Tuning a nanobody against a Streptomyces DHHA1 domain-containing protein

The starting design was a 121-residue nanobody (VHH) with no reliably predicted seat on its target, a DHHA1 domain-containing protein from Streptomyces. All structures and binding outcomes here were computed, not measured.

Target sequence, possibly one domain of the protein: LQAAAGLAESAKDIKGVADVTGQVPDGTTADDQRKLVLDVRGRNQGGRAAVVALFSGVNGKPLTVIATNEAARERGLMAGELVRTAAKSLGGGGGGKPDVAQGGGQNPAAVGEAVVAVERLVADTAK

Starting nanobody: QVQLVESGGGSVQAGGSLRLSCAASGVTDSIYAMGWFRQAPGKQREFVAAIDTYDGYPYYADSVKGRFTITRDNAKNTMYLQMDSLKPEDTAVYYCNAGEWFTGEPTDGYWGQGTQVTVSS

Here is the predicted structure of the unmutated complex.
């Protein structure tokens, strides 16, 4: 939970969208990762659109949890679609609500590729 | 806490159909995927189908695409697997599964006790 401020401060700007990507310790449960991703999202207040994507490993398999705020969703950035693009790179699937979704795959070496895929989708969607 | 109860298994001749049900109770916000795995004698448990619990997006193993259809009734917390054009190689114990995400591999999520499906020539 103390890591949430540091992650929020690490946000990149992608066409006016605050994009936070980060890795959390392997073995972090999906529930704890969801709590962290929502905490980080809440630290991006104001009218700025935010996407928060956190990655970890569970039993040697990659897990991701992605959240969006309302401003991001107004621009078409839906957590479920972002997760599916990340999970495709990871060799798996995912889904969830427009505001928070999770997924995973089979190849932990593909996390870097999954991050790039998410960033590309954010850039393509945000216009 | 989460409990999964399968039903609908049985015996059928090749080419026939069966519909499996999985009634879920105790499902929480952290359960984003439900699905089916199967295990034939002497084989490892393998993925069959899964469904996103929010928007119903389905996933299928290649071996069942076009023959099996997964659906979910959110109001009843019940998942269904319609199995058409059944083949002897579909013979297995079918397990309902619920978890925090879908990966196509068995997970540490919640499992039912299984229902037998037998397809004879």
């Amino acid at each position: 939970l103390q890591a949430a401020a540091g992650l929020a401060e690490s946000a990149k700007d992608i066409k006016g969208v605050a994009d936070v990507t980060g890795q959390v310790p392997d073995g972090t449960t999906a529930d704890d990762q969801r709590k962290l991703v929502l905490d980080v999202r809440g630290r991006n207040q104001g009218g700025r659109a935010a996407v928060v994507a956190l990655f970890s490993g569970v039993n040697g398999k990659p897990l991701t949890v992605i959240a969006t705020n309302e401003a991001a969703r107004e621009r078409g950035l839906m957590a479920g679609e972002l997760v599916r693009t990340a999970a495709k790179s990871l060799g798996g699937g995912g889904g969830g609500k427009p505001d928070v979704a999770q997924g995973g795959g089979q190849n932990p070496a593909a996390v870097g590729e999954a991050v790039v895929a998410v960033e590309r989708l954010v850039a393509d969607t945000a216009k | 806490q989460v409990q999964l109860v399968e039903s609908g298994g049985g015996s059928v001749q090749a080419g026939g159909s069966l519909r499996l049900s999985c009634a879920a109770s105790g499902v929480t916000d952290s359960i984003y995927a439900m699905g089916w795995f199967r295990q034939a004698p002497g084989k490892q448990r393998e993925f069959v189908a899964a469904i996103d619990t929010y928007d119903g997006y389905p996933y299928y193993a290649d071996s069942v695409k076009g023959r099996f259809t997964i659906t979910r009734d959110n109001a009843k917390n019940t998942m269904y697997l319609q199995m058409d054009s059944l083949k002897p190689e579909d013979t297995a114990v079918y397990y309902c599964n619920a978890g925090e995400w879908f990966t196509g591999e068995p997970t540490d999520g919640y499992w039912g006790q299984g229902t037998q499906v037998t397809v004879s020539s």

Numbering runs sequentially along each chain, without an antibody scheme. Each variant was built from the best design so far, the incumbent, and compared with it. All substitutions were in the nanobody's binding loops, CDR1, CDR2 and CDR3.

The first variant carried Gly104→Leu in CDR3 and was expected to be a stronger binder than the start. The leucine only grazed the target's Gly92, too little to explain the gain. Replacing a flexible glycine may have steadied the loop. This variant became the incumbent.

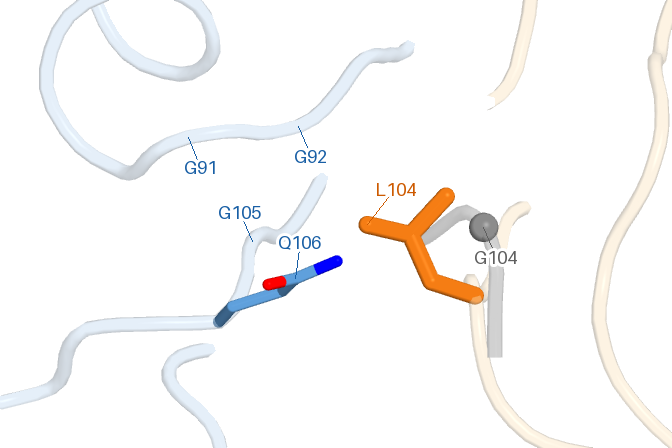
Gly104→Leu is shown with the old residue in gray, the new side chain in orange, and target Gly91, Gly92, Gly105 and Gln106 in blue. The close-ups each come from a single predicted structure, whose polar contacts are dashed; some don't hold up in repeat predictions, and the text doesn't count them.

The second variant combined Tyr32→Thr in CDR1, Asp55→Glu in CDR2 and Trp101→Phe in CDR3, and was expected to bind far more strongly. Tyr32 had skimmed the target's Gly96 and Lys97, whereas threonine rested against Lys97. Glu55 kept the aspartate's salt bridge to target Arg84. Phe101 lay against target Arg34 and Gln102, as tryptophan had, and also reached Val100. Elsewhere, the binder's Asp29 gained a backbone hydrogen bond with target Lys97, and its Tyr59 a hydrogen bond to the backbone of target Gly91. Smaller side chains at 32 and 101 may have allowed a closer fit, but this variant could not separate the effects. All three substitutions were kept.

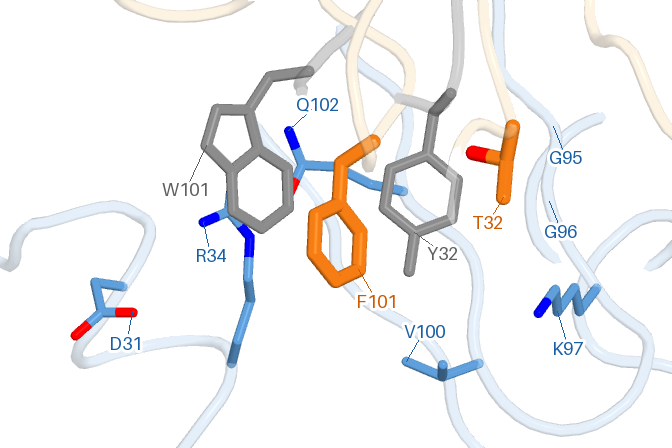
Trp101→Phe and Tyr32→Thr are shown with target residues including Arg34, Gly96, Lys97, Val100 and Gln102.

With Tyr57→Arg in CDR2, the third variant was expected to be a weaker binder. The tyrosine had leaned on the target's Arg84, and aromatic rings generally pair well with arginine. The replacement still touched Arg84 but brought a positive charge close to it, so repulsion may have contributed in this setting. Tyr57 stayed.

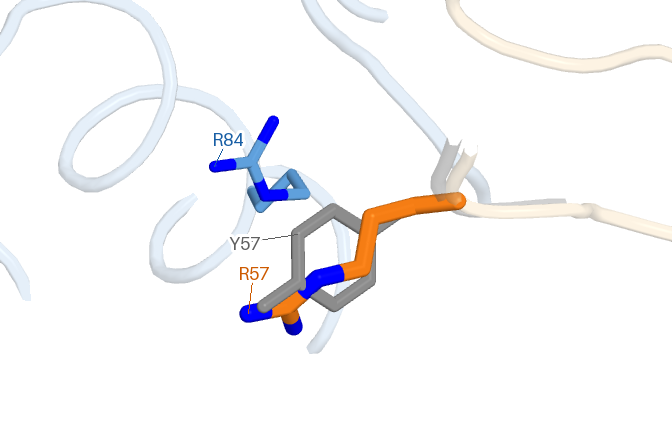
Tyr57→Arg is shown beside target Arg84.

The fourth variant, Asp108→Glu in CDR3, left predicted binding about the same. Aspartate had made no consistent contact, and glutamate, longer by one methylene, just brushed Arg34 on a target helix. The charges were complementary, but no salt bridge formed, and the incumbent stood.

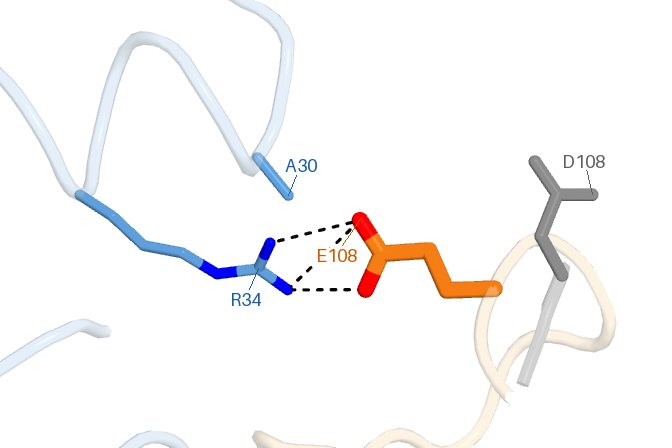
Asp108→Glu is shown with target Ala30 and Arg34.

The fifth variant brought together Ala33→Gly in CDR1, Tyr59→Thr in CDR2, and Thr103→Ser and Asp108→Glu in CDR3. A stronger binder was expected. This time Glu108 formed a salt bridge with target Arg34. Position 33 still had no regular contact, and position 103 still only grazed target Gln102. Thr59 stayed against target Gly93 but gave up the tyrosine's contact with Gly92 and its hydrogen bond to Gly91. The binder's Asp29 also lost its bond to target Lys97, and its Phe101 slipped off Val100.

The new salt bridge is a tempting explanation, but the same glutamate had made no difference alone. The accompanying substitutions may have positioned it better or helped in their own right. All four passed into the new incumbent.

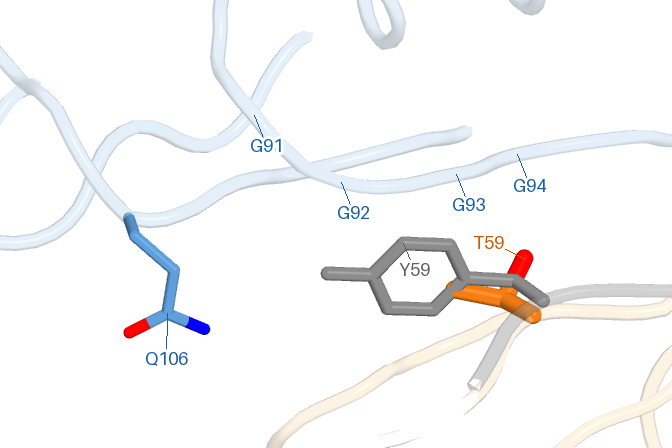
Tyr59→Thr is shown with target Gly91 through Gly94 and Gln106.

The sixth variant carried Asp52→Asn in CDR2 with Phe101→Tyr, Leu104→Phe and Glu108→Asp in CDR3, and was expected to be a much weaker binder. Asp52 had sat against target Gly95 and hydrogen-bonded to the backbone of Gly96, while asparagine scarcely reached either. Shortening residue 108 removed the bridge to target Arg34, and the binder's Thr59 left target Gly93. Tyr101 preserved the contacts with target Arg34 and Gln102, and Phe104 pressed on target Gly92, Gly93 and Gly104, which leucine had only brushed. The lost polar contacts plausibly outweighed that added packing. Nothing was carried forward.

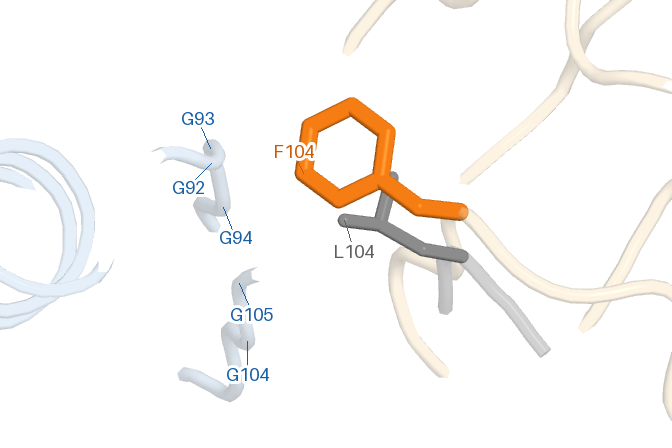
Leu104→Phe is shown with target Gly92 through Gly94, Gly104 and Gly105.

Tyr54→Met and Tyr57→Gly in CDR2, plus Glu108→Trp, made up the seventh variant, for which far weaker binding was expected. The nanobody could no longer be placed with confidence. In the incumbent, Tyr54 covered target Gly96, Lys97 and Pro98, Tyr57 leaned on Arg84, and Glu108 paired with Arg34. Removing both tyrosines and the charge probably took away too much support, though no single substitution could be blamed. The incumbent remained.

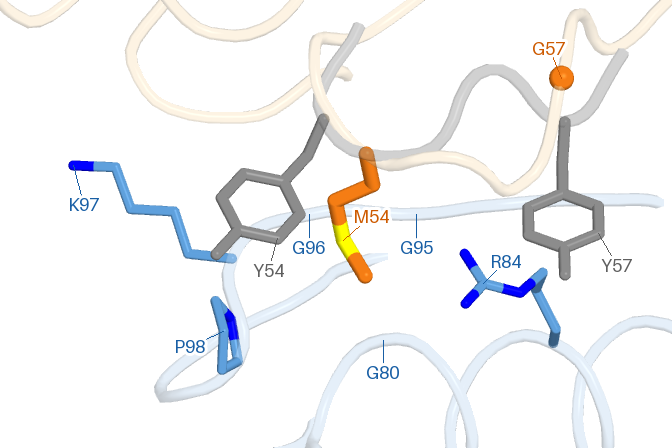
Tyr54→Met and Tyr57→Gly are shown with target Gly80, Arg84 and Gly95 through Pro98.

The eighth variant joined Asp29→Glu in CDR1 to Tyr54→Asn and Thr59→Asn, and was also expected to be a far weaker binder. Residue 29 lost its faint touch on target Lys97, Asn54 held none of the tyrosine's contacts, and Asn59 only skimmed target Gly92 and Gly93. The nanobody shifted, so that its Glu100 bridged to target Lys97 and its Phe101 regained Val100, while its Asp52 stopped packing against Gly95 and its Glu105 lost a salt bridge to Lys61. A small polar amide may be a poor stand-in for a broad ring at 54, although that change was not isolated. The variant was dropped.

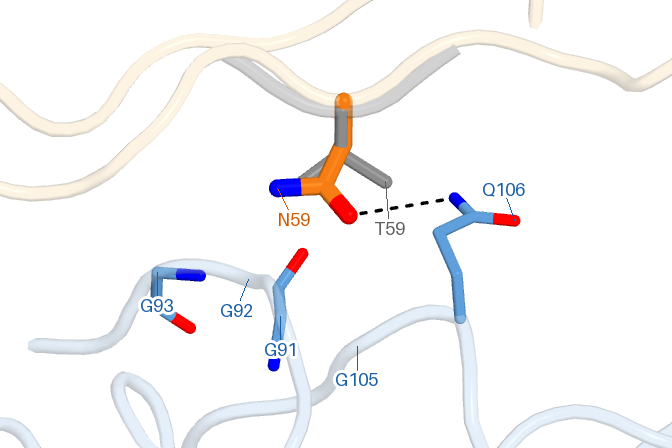
Thr59→Asn is shown near target Gly91 through Gly93, with the old binder laid onto the new pose.

In the ninth variant, Glu55→Asp restored the starting residue, and the expected result was a weaker binder. Either acid formed a salt bridge with target Arg84. The variant even gained contacts, from binder Asp29 to target Lys97, Asp52 to Arg84, and Leu104 to Gly92, so the contacts did not explain the decline. Glutamate's extra reach may have given its bridge better geometry, which would suggest that it had also helped the second variant. Glu55 was retained.

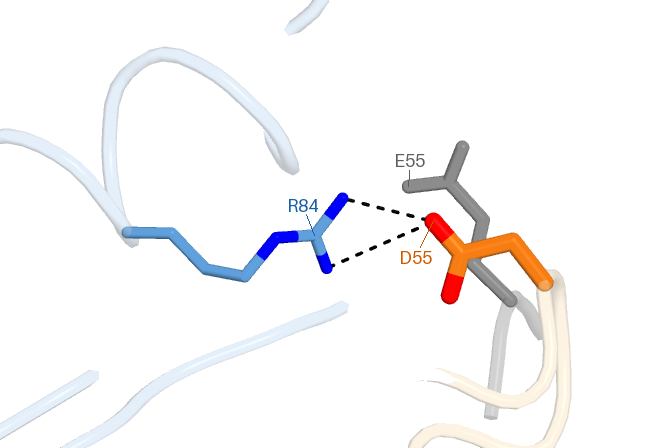
Glu55→Asp is shown beside target Arg84.

The tenth variant combined Asp29→Ser, Tyr54→Phe, Ser103→Gly and Glu108→Trp. It was expected to bind much more weakly, and no dependable pose emerged. Asp29 and Ser103 had made only glancing contacts, with target Lys97 and Gln102 respectively, and phenylalanine preserved the ring at 54 without its hydroxyl. Tryptophan, however, could not replace the salt bridge to target Arg34. Its presence in the seventh variant too made it a suspect, but it was never tried alone. None of these substitutions was kept.

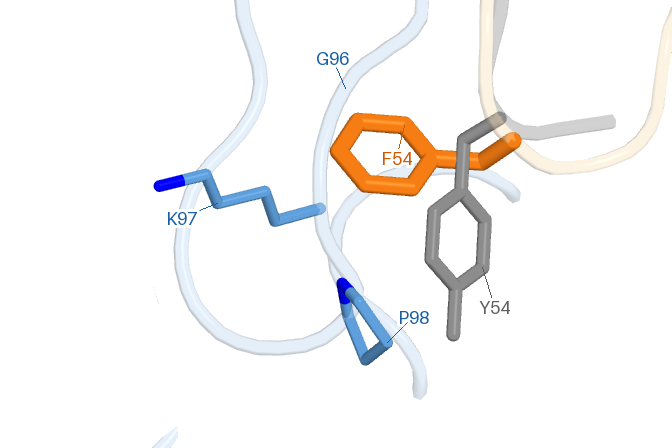
Tyr54→Phe is shown with target Gly96, Lys97 and Pro98.

The eleventh variant, Thr32→Gln, was expected to bind about as well as the incumbent. Both side chains rested on target Lys97, and the binder's Asp29 recovered its backbone hydrogen bond to that lysine without evident benefit. Position 32 seemed to accept either neutral polar residue, and threonine stayed.

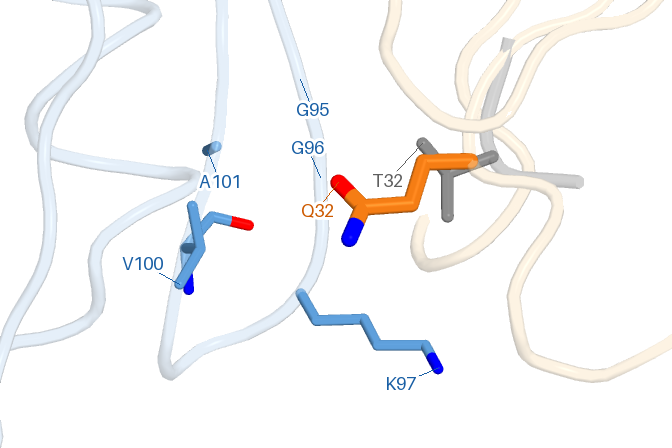
Thr32→Gln is shown with target Gly95 through Lys97, Val100 and Ala101.

Phe102→Tyr in CDR3 gave the twelfth variant, which was expected to be a weaker binder. Phenylalanine lay on Gly93 and Gly94 of a target strand and made a backbone hydrogen bond with target Gln102. Tyrosine kept all of this and extended to Gly95, so no lost contact accounted for the result. Glycines leave the backbone open for a ring to lie on, and the added hydroxyl may have crowded that fit or been costly to strip of water. Phe102 remained.

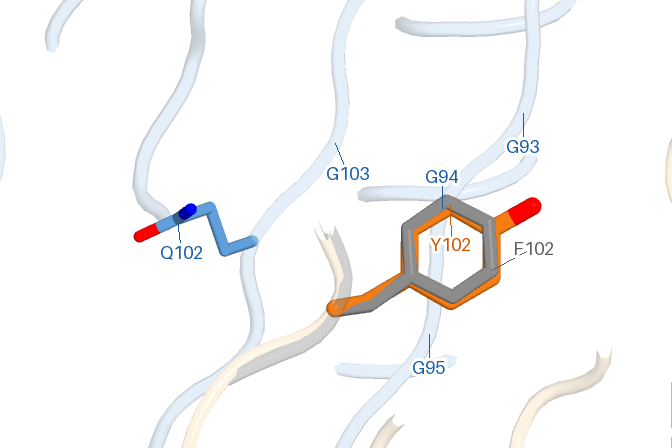
Phe102→Tyr is shown with target Gly93 through Gly95, Gln102 and Gly103.

At the same position, the thirteenth variant introduced Phe102→Asn, and a far weaker binder was expected. With this substitution alone, the nanobody's placement became uncertain. A short amide presumably could not cover target Gly93 and Gly94 as the ring had, suggesting that Phe102 anchored the interface. The incumbent was unchanged.

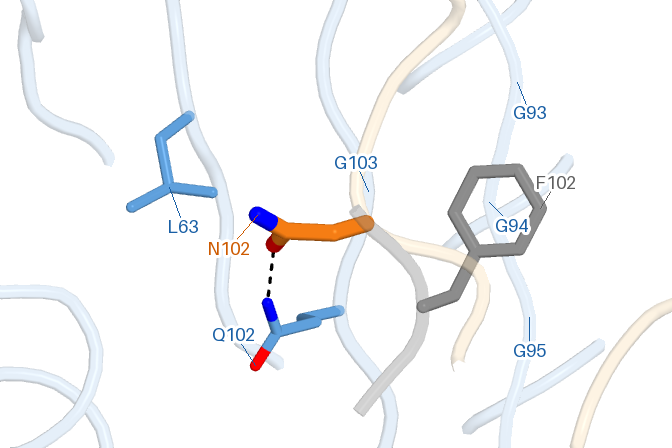
Phe102→Asn is shown with target Leu63, Gly93 through Gly95, Gln102 and Gly103.

The fourteenth variant repeated Tyr57→Arg on the current incumbent, and predicted binding was essentially unchanged. As before, arginine took over the tyrosine's contact with target Arg84 and set like charges close together. Any repulsion therefore seemed to matter only in some backgrounds, for reasons these contacts did not reveal. Tyr57 was kept.

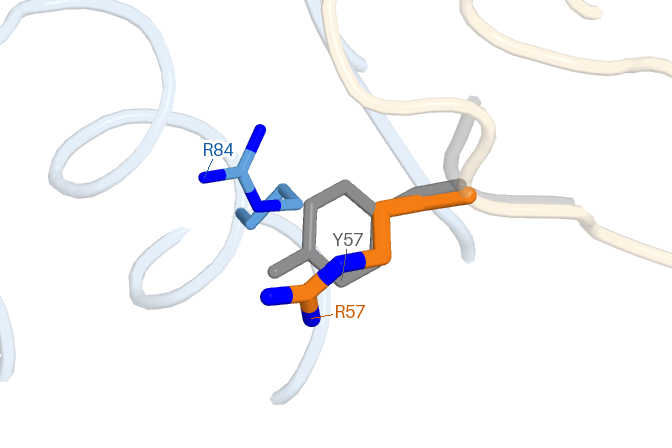
Tyr57→Arg is shown next to target Arg84.

The fifteenth variant carried Asp52→Asn and Glu55→Asp in CDR2 with Phe102→Trp and Glu105→Ser in CDR3, and was expected to be a much weaker binder. Serine lost both the packing and the salt bridge that Glu105 had made with Lys61 in a target loop, and the binder's Thr59 came off target Gly93. Asn52 this time preserved the contacts with target Gly95 and Gly96, Asp55 still bridged to Arg84, and Trp102 added Gly95 to the phenylalanine's contacts. Losing Lys61 was a plausible cost, but Glu55→Asp had already been unfavorable alone, and the larger ring may have fitted less well. The variant was set aside.

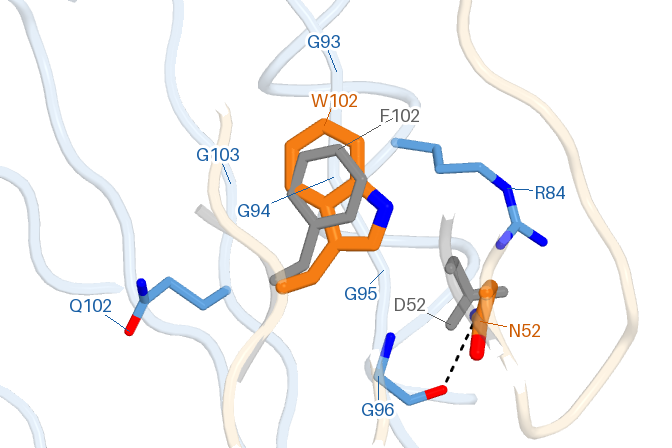
Phe102→Trp and Asp52→Asn are shown with target Arg84, Gly93 through Gly96, Gln102 and Gly103.

For the sixteenth variant, with Tyr54→Arg, Tyr57→Asp and Leu104→Ile, the expectation was far weaker binding. Arg54 only brushed target Gly96 and Pro98 and no longer met Lys97. Asp57 lay against target Arg84 without forming a salt bridge, while Ile104 traded leucine's light touches for firmer contact with the target's own Gly104. The binder also gained packing from Thr32 onto target Gly96 and from Glu55 onto Arg84, plus a salt bridge from Asp52 to Arg84. Swapping the ring at 54 for a positive charge near a lysine may have outweighed these gains, though the effects could not be separated. The incumbent held.

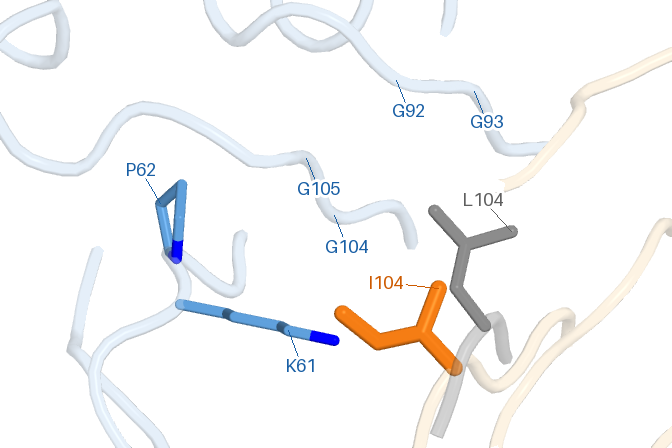
Leu104→Ile is shown with target Lys61, Pro62, Gly92, Gly93, Gly104 and Gly105.

The best design overall was the fifth variant, which differed from the start by Tyr32→Thr, Ala33→Gly, Asp55→Glu, Tyr59→Thr, Trp101→Phe, Thr103→Ser, Gly104→Leu and Asp108→Glu. Its interface was confidently predicted, and it was expected to be a far stronger binder than the starting nanobody.

Final sequence: QVQLVESGGGSVQAGGSLRLSCAASGVTDSITGMGWFRQAPGKQREFVAAIDTYEGYPTYADSVKGRFTITRDNAKNTMYLQMDSLKPEDTAVYYCNAGEFFSLEPTEGYWGQGTQVTVSS

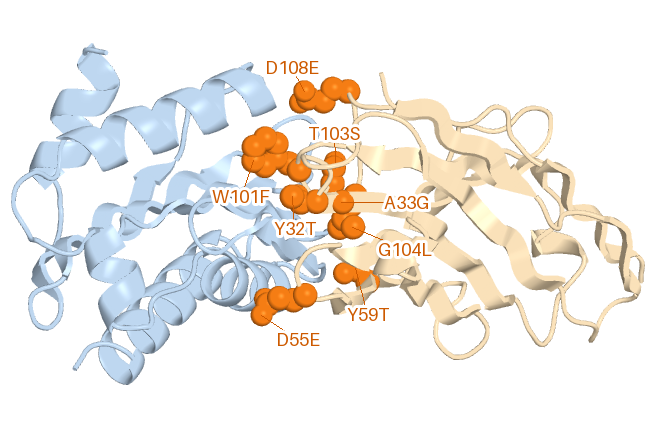
The whole final complex is shown with the target in pale blue, the binder in pale orange, and the side chains that differ from the start as orange spheres.

The predictions favored a binder that covered the target's glycine-rich stretch from Gly93 to Pro98. The clearest preference was for phenylalanine at binder position 102, over target Gly93 and Gly94. Alongside it, the binder's Thr59 met Gly93, its Asp52 bonded to the Gly96 backbone, and its Tyr54 covered Gly96 through Pro98, although these positions were only changed in combinations. Threonine or glutamine at 32 suited target Lys97, phenylalanine at 101 lay against target Arg34 and Gln102, and leucine was preferred to glycine at 104.

Around that stretch, the favored design matched the target's positive charges with glutamates: Glu55 to Arg84, Glu105 to Lys61 and Glu108 to Arg34, with the benefit isolated only at 55. Tyrosine at 57, also against target Arg84, was a safer choice than arginine. The predictions argued against tyrosine or asparagine at 102, aspartate at 55, and combinations that replaced Tyr54 or removed the glutamates at 105 or 108, even when new contacts appeared elsewhere.